# Antibody substitutions against a DUF4258 domain-containing protein

The starting design is an antibody Fv that sits mainly on the strands and loops of a DUF4258 domain-containing protein from Gammaproteobacteria. All structures and outcomes here come from computation, not experiment.

Target: MKKNNPQGTVVFTLSEYTARKIINDLAENHTDRIRWSKHIKERMLERGVTTGQVLALLKSKRSVFREGPYLEINGDWKFNIKGMAAGSIIELSVAIKNHNDNPTSILITVWVH

Starting design: VH: QVQLQQSGTELVMPGASVKMSCKASGYTFLLYRIHWVKQRPGQGLEWIGSIDPEDDEISHNEKFKGKATLTVDESSSTAYMQLSSLTSEDSAVYFCSRRGPNGNAMAYWGQGTSVTVSS VL: DIVLTQSPAILSVSPGERVSFSCRASQNINNFLHWYQQRTNESPRLIIKYATESISGIPSRFSGSGSGTDFTLSINSVESEDIADYYCQQTIKYPVTFGGGTKLELK

A model of the two together, with the target as the first chain:
């Protein structure tokens, strides 16, 4: 069944487990499909967050969902994850495009707790 | 607590433009689209469009393309809507809104900006 | 565009009665249907999301049901504070659309 959100499609939930598996795989095996927004790069510089810390959180099997996953009207799955990375607790806002067919990720922003 | 504070009442002439604001507080502005909704006196609600503060991406109701221009200013956590070439059909209350948690339902609303186009 | 048709336009009921509001979508919107209350001179207030989900701070007398094209909002025992206009909204596709509203009055 081909995903066709929003009209005429069977709308699927995206579980936390499945969303985590997707970002774990992207961060482990497909970093070329992770897009770093201009805004997250700026926030990383301002807040002293490294690429390594962000990737570590994306790879984590212990990250905590602070919001979502939920389906945005544009068809993207959005969520926030939080966890420990290299001694800091950070939180990421993430979007997944094409979750069931060669997914890509957009990293929107990050903050330190 | 999430708050959306809108600018005050506008009394304007036909053919003019008006720019109204929606100042957000209590949350991370970049994470949430701001939606704009029109309500004419005694009428229902009509969605104008929305803007994503992260990348300025806009989704417009086609009826309002060319009429309404949506912008954001991240540094002040403020969204703006400009209405151009005003007619009496533009006399309405205009709301900004933001989604609630875990979905697209509009859980947070500004108090509304009333626009009256004289004529 | 997805058209949401609300009926009736006006509901007149006595305090304590059960009331139901109807919203019909022009095409299948699954459960992407939300309900709003708007009192005179106020902003809309979200009362039910995704057809059936309750909202923190909304009295338990409000409930929603339905899926696909036919949706119902119910108040199981109307109170005077419930006098308002009620709107349904779909968010399955752009443009986001609202129903025309149903006015609740007390007899």
């Amino acid at each position: 069944m081909k995903k066709n959100n929003p009209q005429g499609t069977v709308v699927f939930t995206l579980s936390e487990y499945t969303a985590r598996k997707i970002i774990n795989d992207l961060a482990e095996n497909h970093t070329d499909r992770i897009r770093w927004s201009k805004h997250i790069k700026e926030r990383m510089l301002e807040r002293g967050v490294t690429t390594g810390q962000v990737l570590a959180l994306l790879k984590s099997k212990r990250s905590v969902f602070r919001e979502g996953p939920y389906l945005e009207i544009n068809g993207d799955w959005k969520f926030n994850i939080k966890g420990m990375a290299a001694g800091s607790i950070i939180e990421l806002s993430v979007a997944i495009k094409n979750h069931n067919d060669n997914p890509t990720s957009i990293l929107i922003t990050v903050w330190v707790h | 607590q999430v708050q959306l504070q809108q600018s005050g009442t506008e009394l304007v002439m036909p053919g003019a433009s008006v720019k109204m604001s929606c100042k957000a507080s209590g949350y991370t502005f970049l994470l949430y689209r701001i939606h704009w909704v029109k309500q004419r006196p005694g009428q229902g609600l009509e969605w104008i469009g929305s803007i994503d503060p992260e990348d300025d991406e806009i989704s417009h109701n086609e009826k309002f393309k060319g009429k309404a221009t949506l912008t954001v200013d991240e540094s002040s956590s403020t969204a703006y809507m400009q209405l151009s070439s005003l007619t009496s059909e533009d006399s309405a209350v205009y709301f900004c809104s933001r989604r609630g948690p875990n979905g697209n339902a509009m859980a947070y609303w500004g108090q509304g900006t009333s626009v009256t186009v004289s004529s | 565009d997805i058209v949401l048709t609300q009926s009736p336009a006006i509901l007149s009921v006595s305090p304590g009665e059960r009331v139901s509001f109807s919203c019909r979508a022009s095409q299948n919107i699954n459960n992407f249907l939300h309900w709003y209350q708007q009192r005179t001179n106020e902003s809309p207030r979200l009362i039910i999301k995704y057809a059936t989900e309750s909202i923190s701070g909304i009295p338990s007398r409000f409930s929603g049901s339905g899926s696909g094209t036919d949706f119902t909002l119910s108040i199981n025992s109307v109170e005077s504070e419930d006098i308002a206009d009620y709107y349904c909204q779909q968010t399955i596709k752009y443009p986001v659309t609202f129903g025309g509203g149903t006015k609740l009055e007390l007899k």

Numbering is sequential along each chain. Antibody residues are marked heavy or light, and unmarked residues are the target's.

CDR-H3 makes polar contacts with target Glu67, Gly68, Tyr70 and Leu71, while the light chain rests on Leu71 and Ile73. In CDR-H1, heavy Leu30 meets His39 and heavy Leu31 lies against Thr109 and Trp111.

## Heavy Glu54 to Val and Pro101 to Arg

Heavy Glu54 in CDR-H2 only grazes target Ser37, as heavy Pro101 in CDR-H3 does Glu67. With both substitutions, the design ranks better and becomes the working design.

The pose shifts, and the valine sits against Ile106 and Ile108. The arginine takes over the Glu67 salt bridge from heavy Arg99, and its backbone hydrogen-bonds to Tyr70. Either the nonpolar packing or the charge pairing could explain the gain.

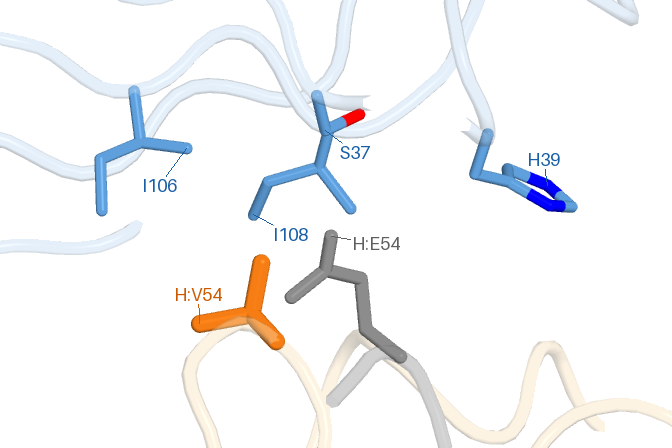
Heavy Glu54 to Val, with the old side chain gray, the new one orange, and target Ser37, His39, Ile106 and Ile108 blue. Only one of the repeated predictions is pictured each time, with dashes for its possible hydrogen bonds; the description keeps to bonds found in a majority of the models.

## Heavy Tyr32 to Arg and Arg99 to His

Heavy Tyr32 in CDR-H1 has no stable contact, while heavy Arg99 in CDR-H3 lies on Tyr70 and pairs with Glu72. The result is a better predicted binder, and both substitutions carry forward.

In a shifted pose, heavy Arg32 forms a salt bridge with Glu67, the histidine stays on Tyr70, and heavy Arg33 picks up Glu72. CDR-H1 may be well placed to reach both acids.

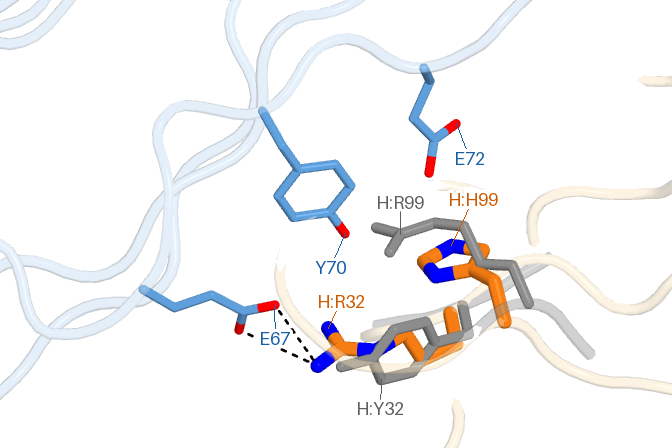
Heavy Arg99 to His and Tyr32 to Arg, with target Glu67, Tyr70 and Glu72.

## Heavy Arg33 to Glu and light Phe32 to Lys

Heavy Arg33 pairs with Glu72, and light Phe32 in CDR-L1 currently has no lasting contact. This design ranks far worse.

No reliable pose emerges. Placing an acid opposite Glu72 plausibly causes repulsion, though the lysine may contribute too.

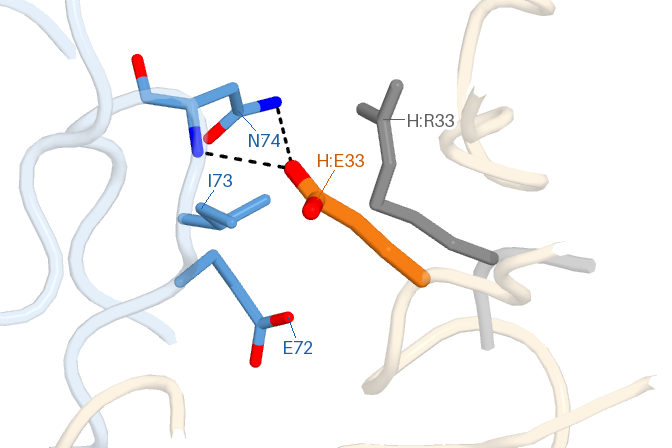
Heavy Arg33 to Glu, with target Glu72, Ile73 and Asn74.

## Heavy Asp52 to Ser and Gly103 to Tyr

Heavy Asp52 in CDR-H2 pairs with Lys78, close to the like-charged Glu72 and Asp76. Heavy Gly103 in CDR-H3 brushes Tyr70. Replacing them gives a far poorer predicted binder.

The serine loses contact, the tyrosine still only brushes Tyr70, and heavy Arg33 loses its salt bridge. The Lys78 pairing may be worth more than relief from the nearby acids.

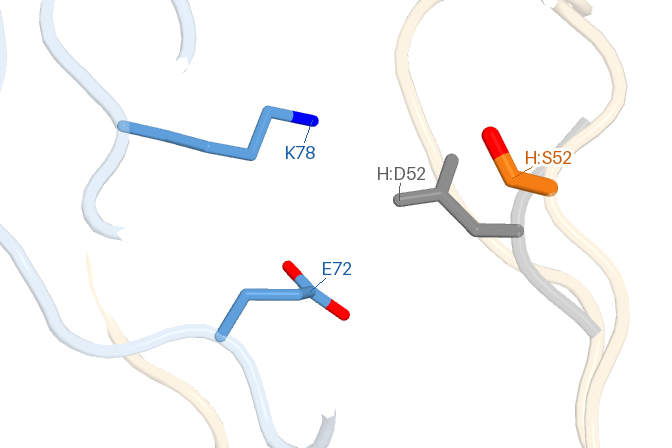
Heavy Asp52 to Ser, with target Glu72 and Lys78.

## Heavy His99 to Lys and Asn102 to Gln

Heavy His99 rests on Tyr70. Heavy Asn102 hydrogen-bonds to the Gly68 backbone and, through its own backbone, to Glu67. The design ranks worse.

The lysine hardly reaches Glu72, and the glutamine trades those hydrogen bonds for packing on Tyr70. Longer side chains seem to disturb the fit of CDR-H3.

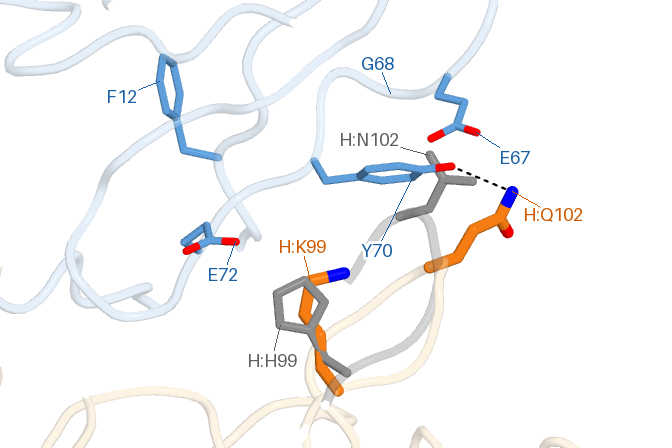
Heavy Asn102 to Gln and His99 to Lys, with target Phe12, Glu67, Gly68, Tyr70 and Glu72.

## Light Asn31 to Ser and Tyr94 to Trp

Light Asn31 in CDR-L1 grazes Gly8, and light Tyr94 in CDR-L3 covers Ile73 and Asn74. This pair ranks far worse.

The serine makes no stable contact and the tryptophan keeps only Ile73. The pose moves, taking heavy Leu31 off Ile108 and Trp111, perhaps to accommodate the larger ring.

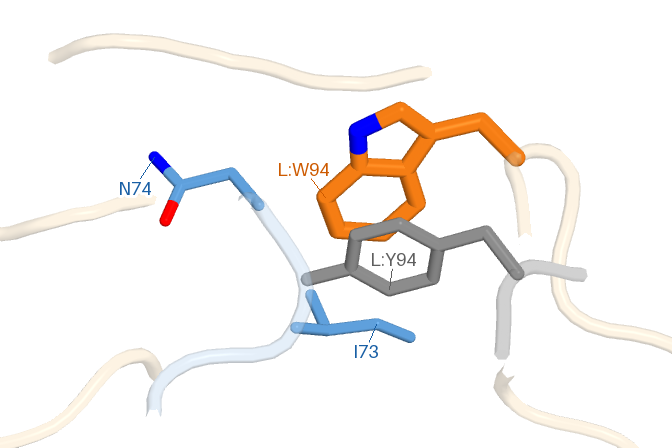
Light Tyr94 to Trp, with target Ile73 and Asn74.

## Heavy Leu30 to Tyr and Leu31 to Ser

Heavy Leu30 touches His39, while heavy Leu31 packs against Ile108 and Trp111. The new design is a much poorer predicted binder.

The tyrosine keeps His39, but the serine holds nothing and the pose shifts. A small polar side chain probably cannot cover this hydrophobic patch.

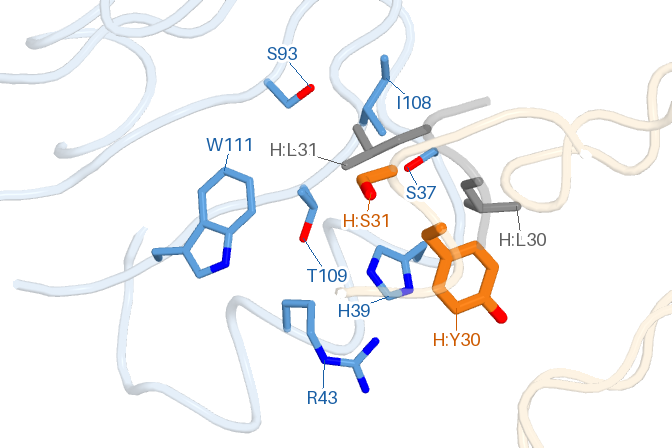
Heavy Leu30 to Tyr and Leu31 to Ser, with target Ser37, His39, Arg43, Ser93, Ile108, Thr109 and Trp111.

## Heavy His99 to Tyr and light Tyr50 to Val

Heavy His99 lies against Tyr70, and light Tyr50 in CDR-L2 has no consistent contact. Together the substitutions rank far worse.

The new tyrosine only skims Ile73, the valine stays off the target, and a changed pose pulls heavy Leu31 from its patch. Tyrosine may be too large for the histidine's place, although an indirect light-chain effect is possible.

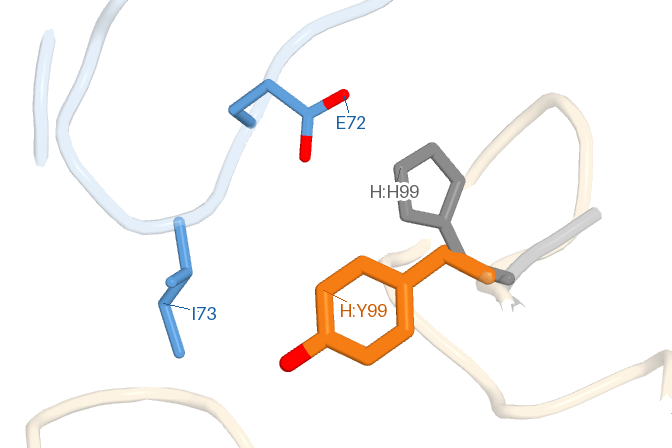
Heavy His99 to Tyr, with the old binder overlaid on the new pose beside target Glu72 and Ile73.

## Light Tyr94 to Val

Light Tyr94 contacts Ile73 and Asn74. With valine there, the design ranks better and becomes the working design.

The valine keeps Ile73. Heavy Arg33, heavy His35 and heavy framework Trp47 now close around that residue, while light Thr91 lets go. The smaller side chain likely lets Ile73 settle between the two chains.

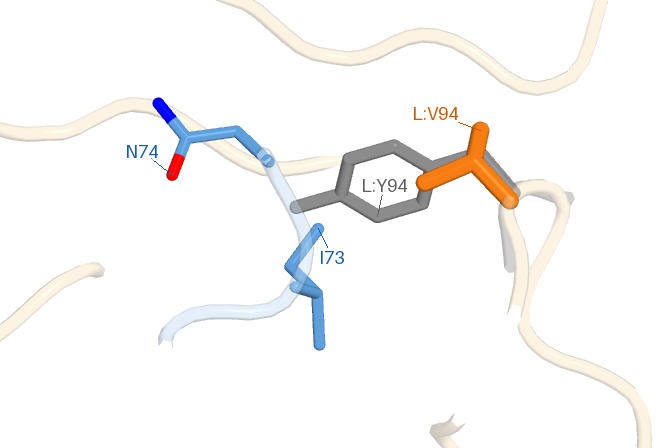
Light Tyr94 to Val, with target Ile73 and Asn74.

## Heavy Leu31 to Tyr

Heavy Leu31 sits on Ile108 and Trp111. Tyrosine makes a poorer predicted binder.

The ring keeps Trp111 but exchanges Ile108 for Thr109, and heavy Asp55 trades its Lys97 salt bridge for one with Arg35. Leucine's branched shape may fit the patch more closely.

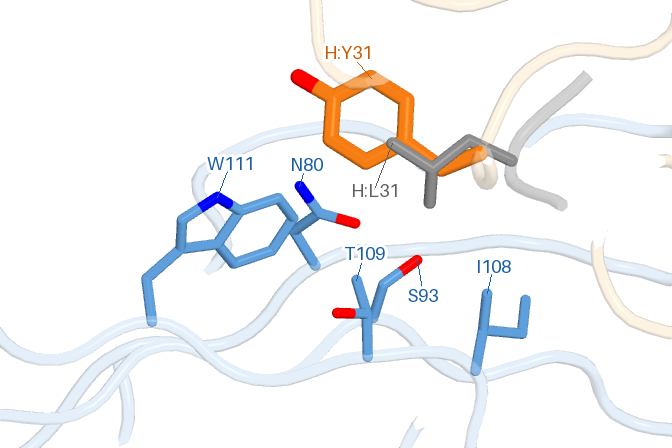
Heavy Leu31 to Tyr, with target Asn80, Ser93, Ile108, Thr109 and Trp111.

## Heavy Arg32 to Lys and Arg33 to Gln

Heavy Arg32 pairs with Glu67 and hydrogen-bonds to Tyr70. Heavy Arg33 pairs with Glu72 and lies along Glu72, Ile73 and Asn74. The design ranks about the same, so the working design stands.

Lysine preserves the bonds to Glu67 and Tyr70, while glutamine merely rests on Glu72. The Glu72 salt bridge appears dispensable, or is offset by a new one between heavy Glu57 and Lys97.

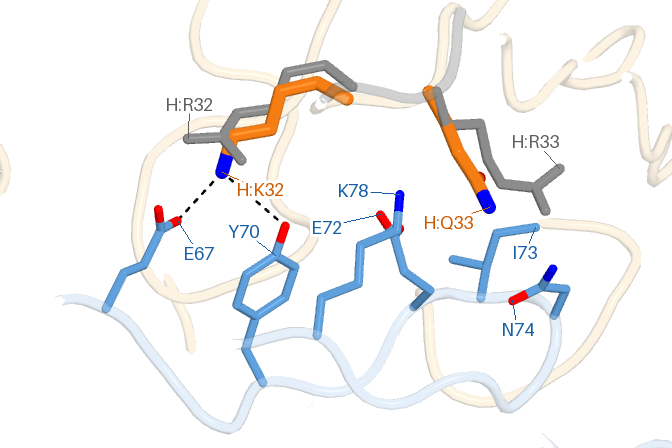
Heavy Arg33 to Gln and Arg32 to Lys, with target Glu67, Tyr70, Glu72, Ile73, Asn74 and Lys78.

## Heavy Arg32 to Ile and Asp55 to Arg

Heavy Arg32 engages Glu67 and Tyr70. Heavy Asp55 in CDR-H2 pairs with Lys97, touches Ile106 and lies near Asp76. This combination ranks far worse.

The isoleucine has no lasting contact. The new arginine pairs with Asp76 but sits near Lys97, exchanging one repulsion for another. Losing the charge at heavy position 32 probably matters, even though heavy Arg101 now pairs with Glu67.

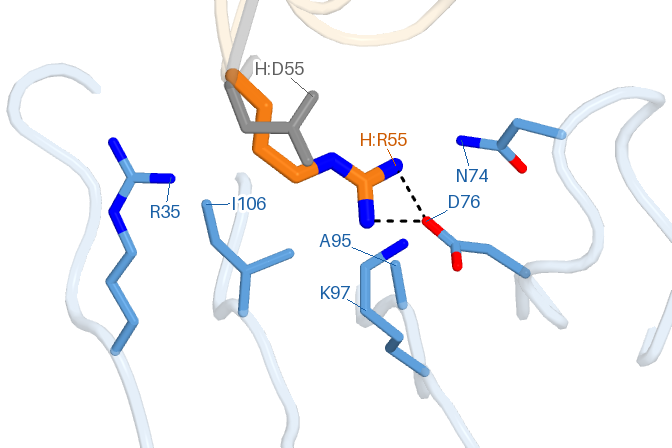
Heavy Asp55 to Arg, with target Arg35, Asn74, Asp76, Ala95, Lys97 and Ile106.

## Heavy Arg32 to Tyr and His99 to Arg

Heavy Arg32 bonds to Glu67 and Tyr70, while heavy His99 rests on Tyr70 and now hydrogen-bonds to Glu72. The outcome is a far poorer predicted binder.

The tyrosine scarcely meets Glu67, yet heavy Arg99 pairs with both glutamates and hydrogen-bonds to Tyr70. These contacts do not explain the drop, but it agrees with the earlier gain from the opposite substitutions.

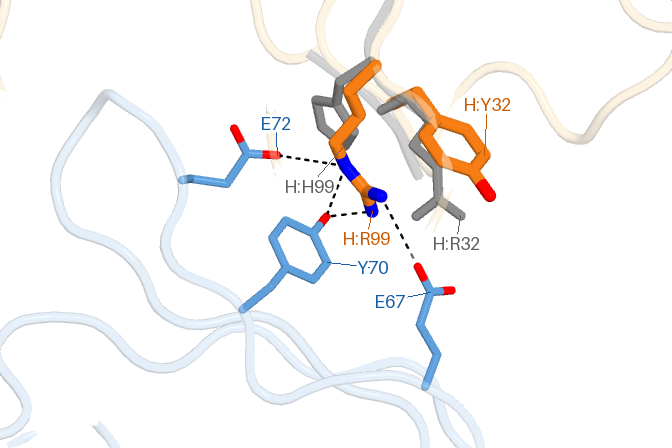
Heavy His99 to Arg and Arg32 to Tyr, with target Glu67, Tyr70 and Glu72.

## Heavy Val54 to Glu and Ile58 to Pro

In CDR-H2, heavy Val54 covers Ile106 and Ile108, and heavy Ile58 has no stable contact. The design ranks worse.

The glutamate keeps Ile108 and hydrogen-bonds through its backbone to His39, but loses Ile106. A charge likely suits this nonpolar surface less well, and proline may also strain the backbone.

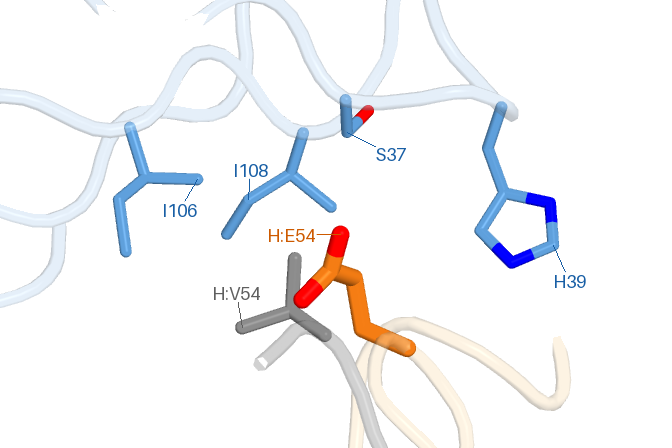
Heavy Val54 to Glu, with target Ser37, His39, Ile106 and Ile108.

## Heavy Leu31 to Phe

Heavy Leu31 packs against Ile108 and Trp111. With phenylalanine, the design ranks worse.

Like tyrosine, it lies on Thr109 and Trp111 and leaves Ile108. This suggests that the difficulty is the ring's shape rather than tyrosine's hydroxyl.

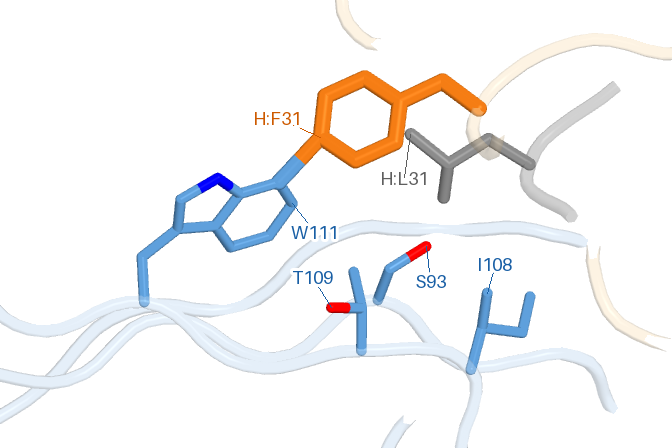
Heavy Leu31 to Phe, with target Ser93, Ile108, Thr109 and Trp111.

## Heavy Asp55 to Asn and light Val94 to Pro

Heavy Asp55 pairs with Lys97 and touches Ile106, and light Val94 contacts Ile73. The substitutions yield a poorer predicted binder.

Proline retains Ile73, whereas asparagine only brushes Ile106. The lost salt bridge may outweigh the reduced repulsion from Asp76, though the proline's share is unknown.

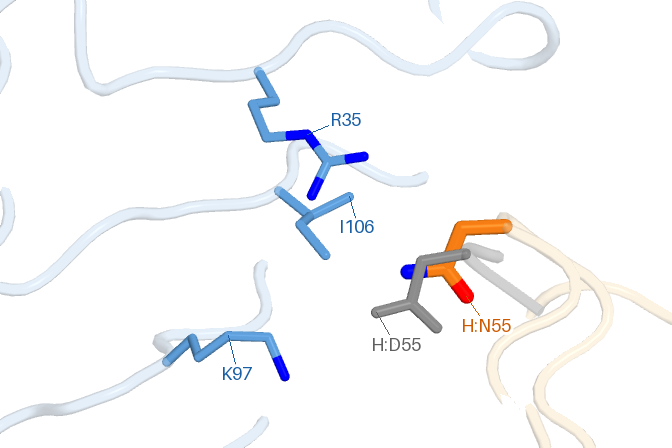
Heavy Asp55 to Asn, with target Arg35, Lys97 and Ile106.

## Heavy Ser50 to Ile

Heavy Ser50 in CDR-H2 makes glancing contact with Ile73. Isoleucine here ranks far worse.

It packs against Ile73, but heavy Arg33 and heavy Trp47 no longer do. The added bulk probably crowds the pocket that holds Ile73.

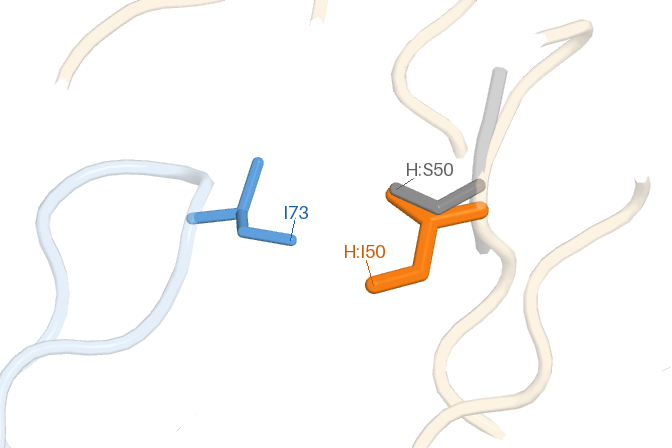
Heavy Ser50 to Ile, with target Ile73.

## Heavy Arg32 to Gln and Asp55 to Asn

Heavy Arg32 and heavy Asp55 form salt bridges with Glu67 and Lys97, respectively. The neutral amides give a much poorer predicted binder.

The antibody cannot be placed with confidence, so its contacts are unknown. Removing both charges may leave too little to orient it.

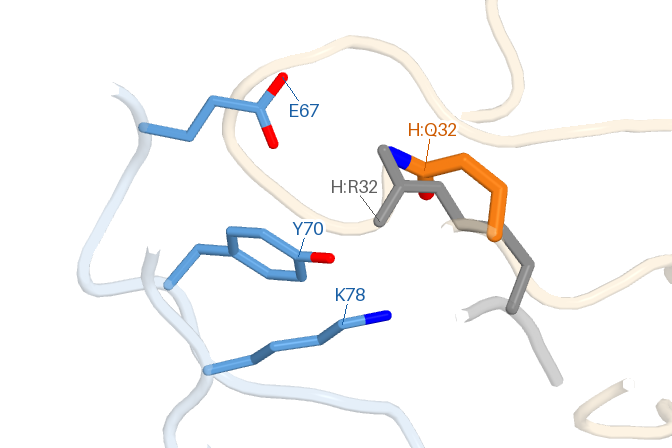
Heavy Arg32 to Gln, with target Glu67, Tyr70 and Lys78.

## The final design and what the target favors

The best design carries heavy Tyr32 to Arg, Glu54 to Val, Arg99 to His and Pro101 to Arg, plus light Tyr94 to Val. It ranks far better than the start, and its interface is confidently predicted.

Final design: VH: QVQLQQSGTELVMPGASVKMSCKASGYTFLLRRIHWVKQRPGQGLEWIGSIDPVDDEISHNEKFKGKATLTVDESSSTAYMQLSSLTSEDSAVYFCSRHGRNGNAMAYWGQGTSVTVSS VL: DIVLTQSPAILSVSPGERVSFSCRASQNINNFLHWYQQRTNESPRLIIKYATESISGIPSRFSGSGSGTDFTLSINSVESEDIADYYCQQTIKVPVTFGGGTKLELK

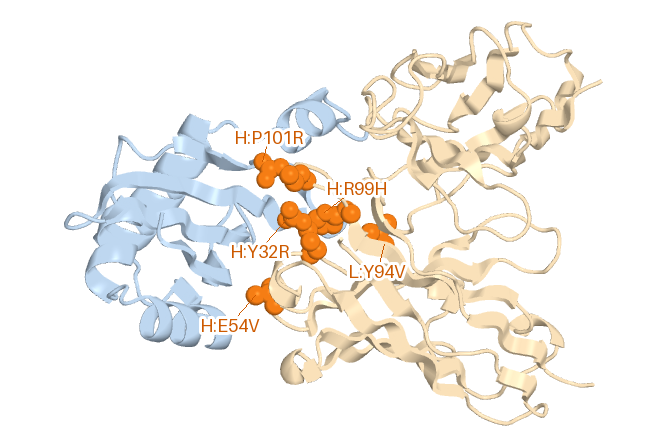
The final complex, with the target pale blue, the binder pale orange, and side chains that differ from the start as orange spheres.

The predictions favor a positive side chain at heavy 32, facing target Glu67, and aspartates at heavy 52 and 55, facing Lys78 and Lys97. Along Glu67 to Glu72, they favor a CDR-H3 with heavy His99, Arg101 and Asn102. These preferences come from paired substitutions, so individual contributions remain uncertain.

On the hydrophobic surfaces, the predictions favor compact aliphatic side chains: leucine at heavy 31 for Ile108 and Trp111, valine at heavy 54 for Ile106 and Ile108, and valine at light 94 for Ile73. They argue against aromatic rings at heavy 31, an uncharged heavy 32, an acid at heavy 33, and extra bulk around Ile73, where heavy 50 is best kept small.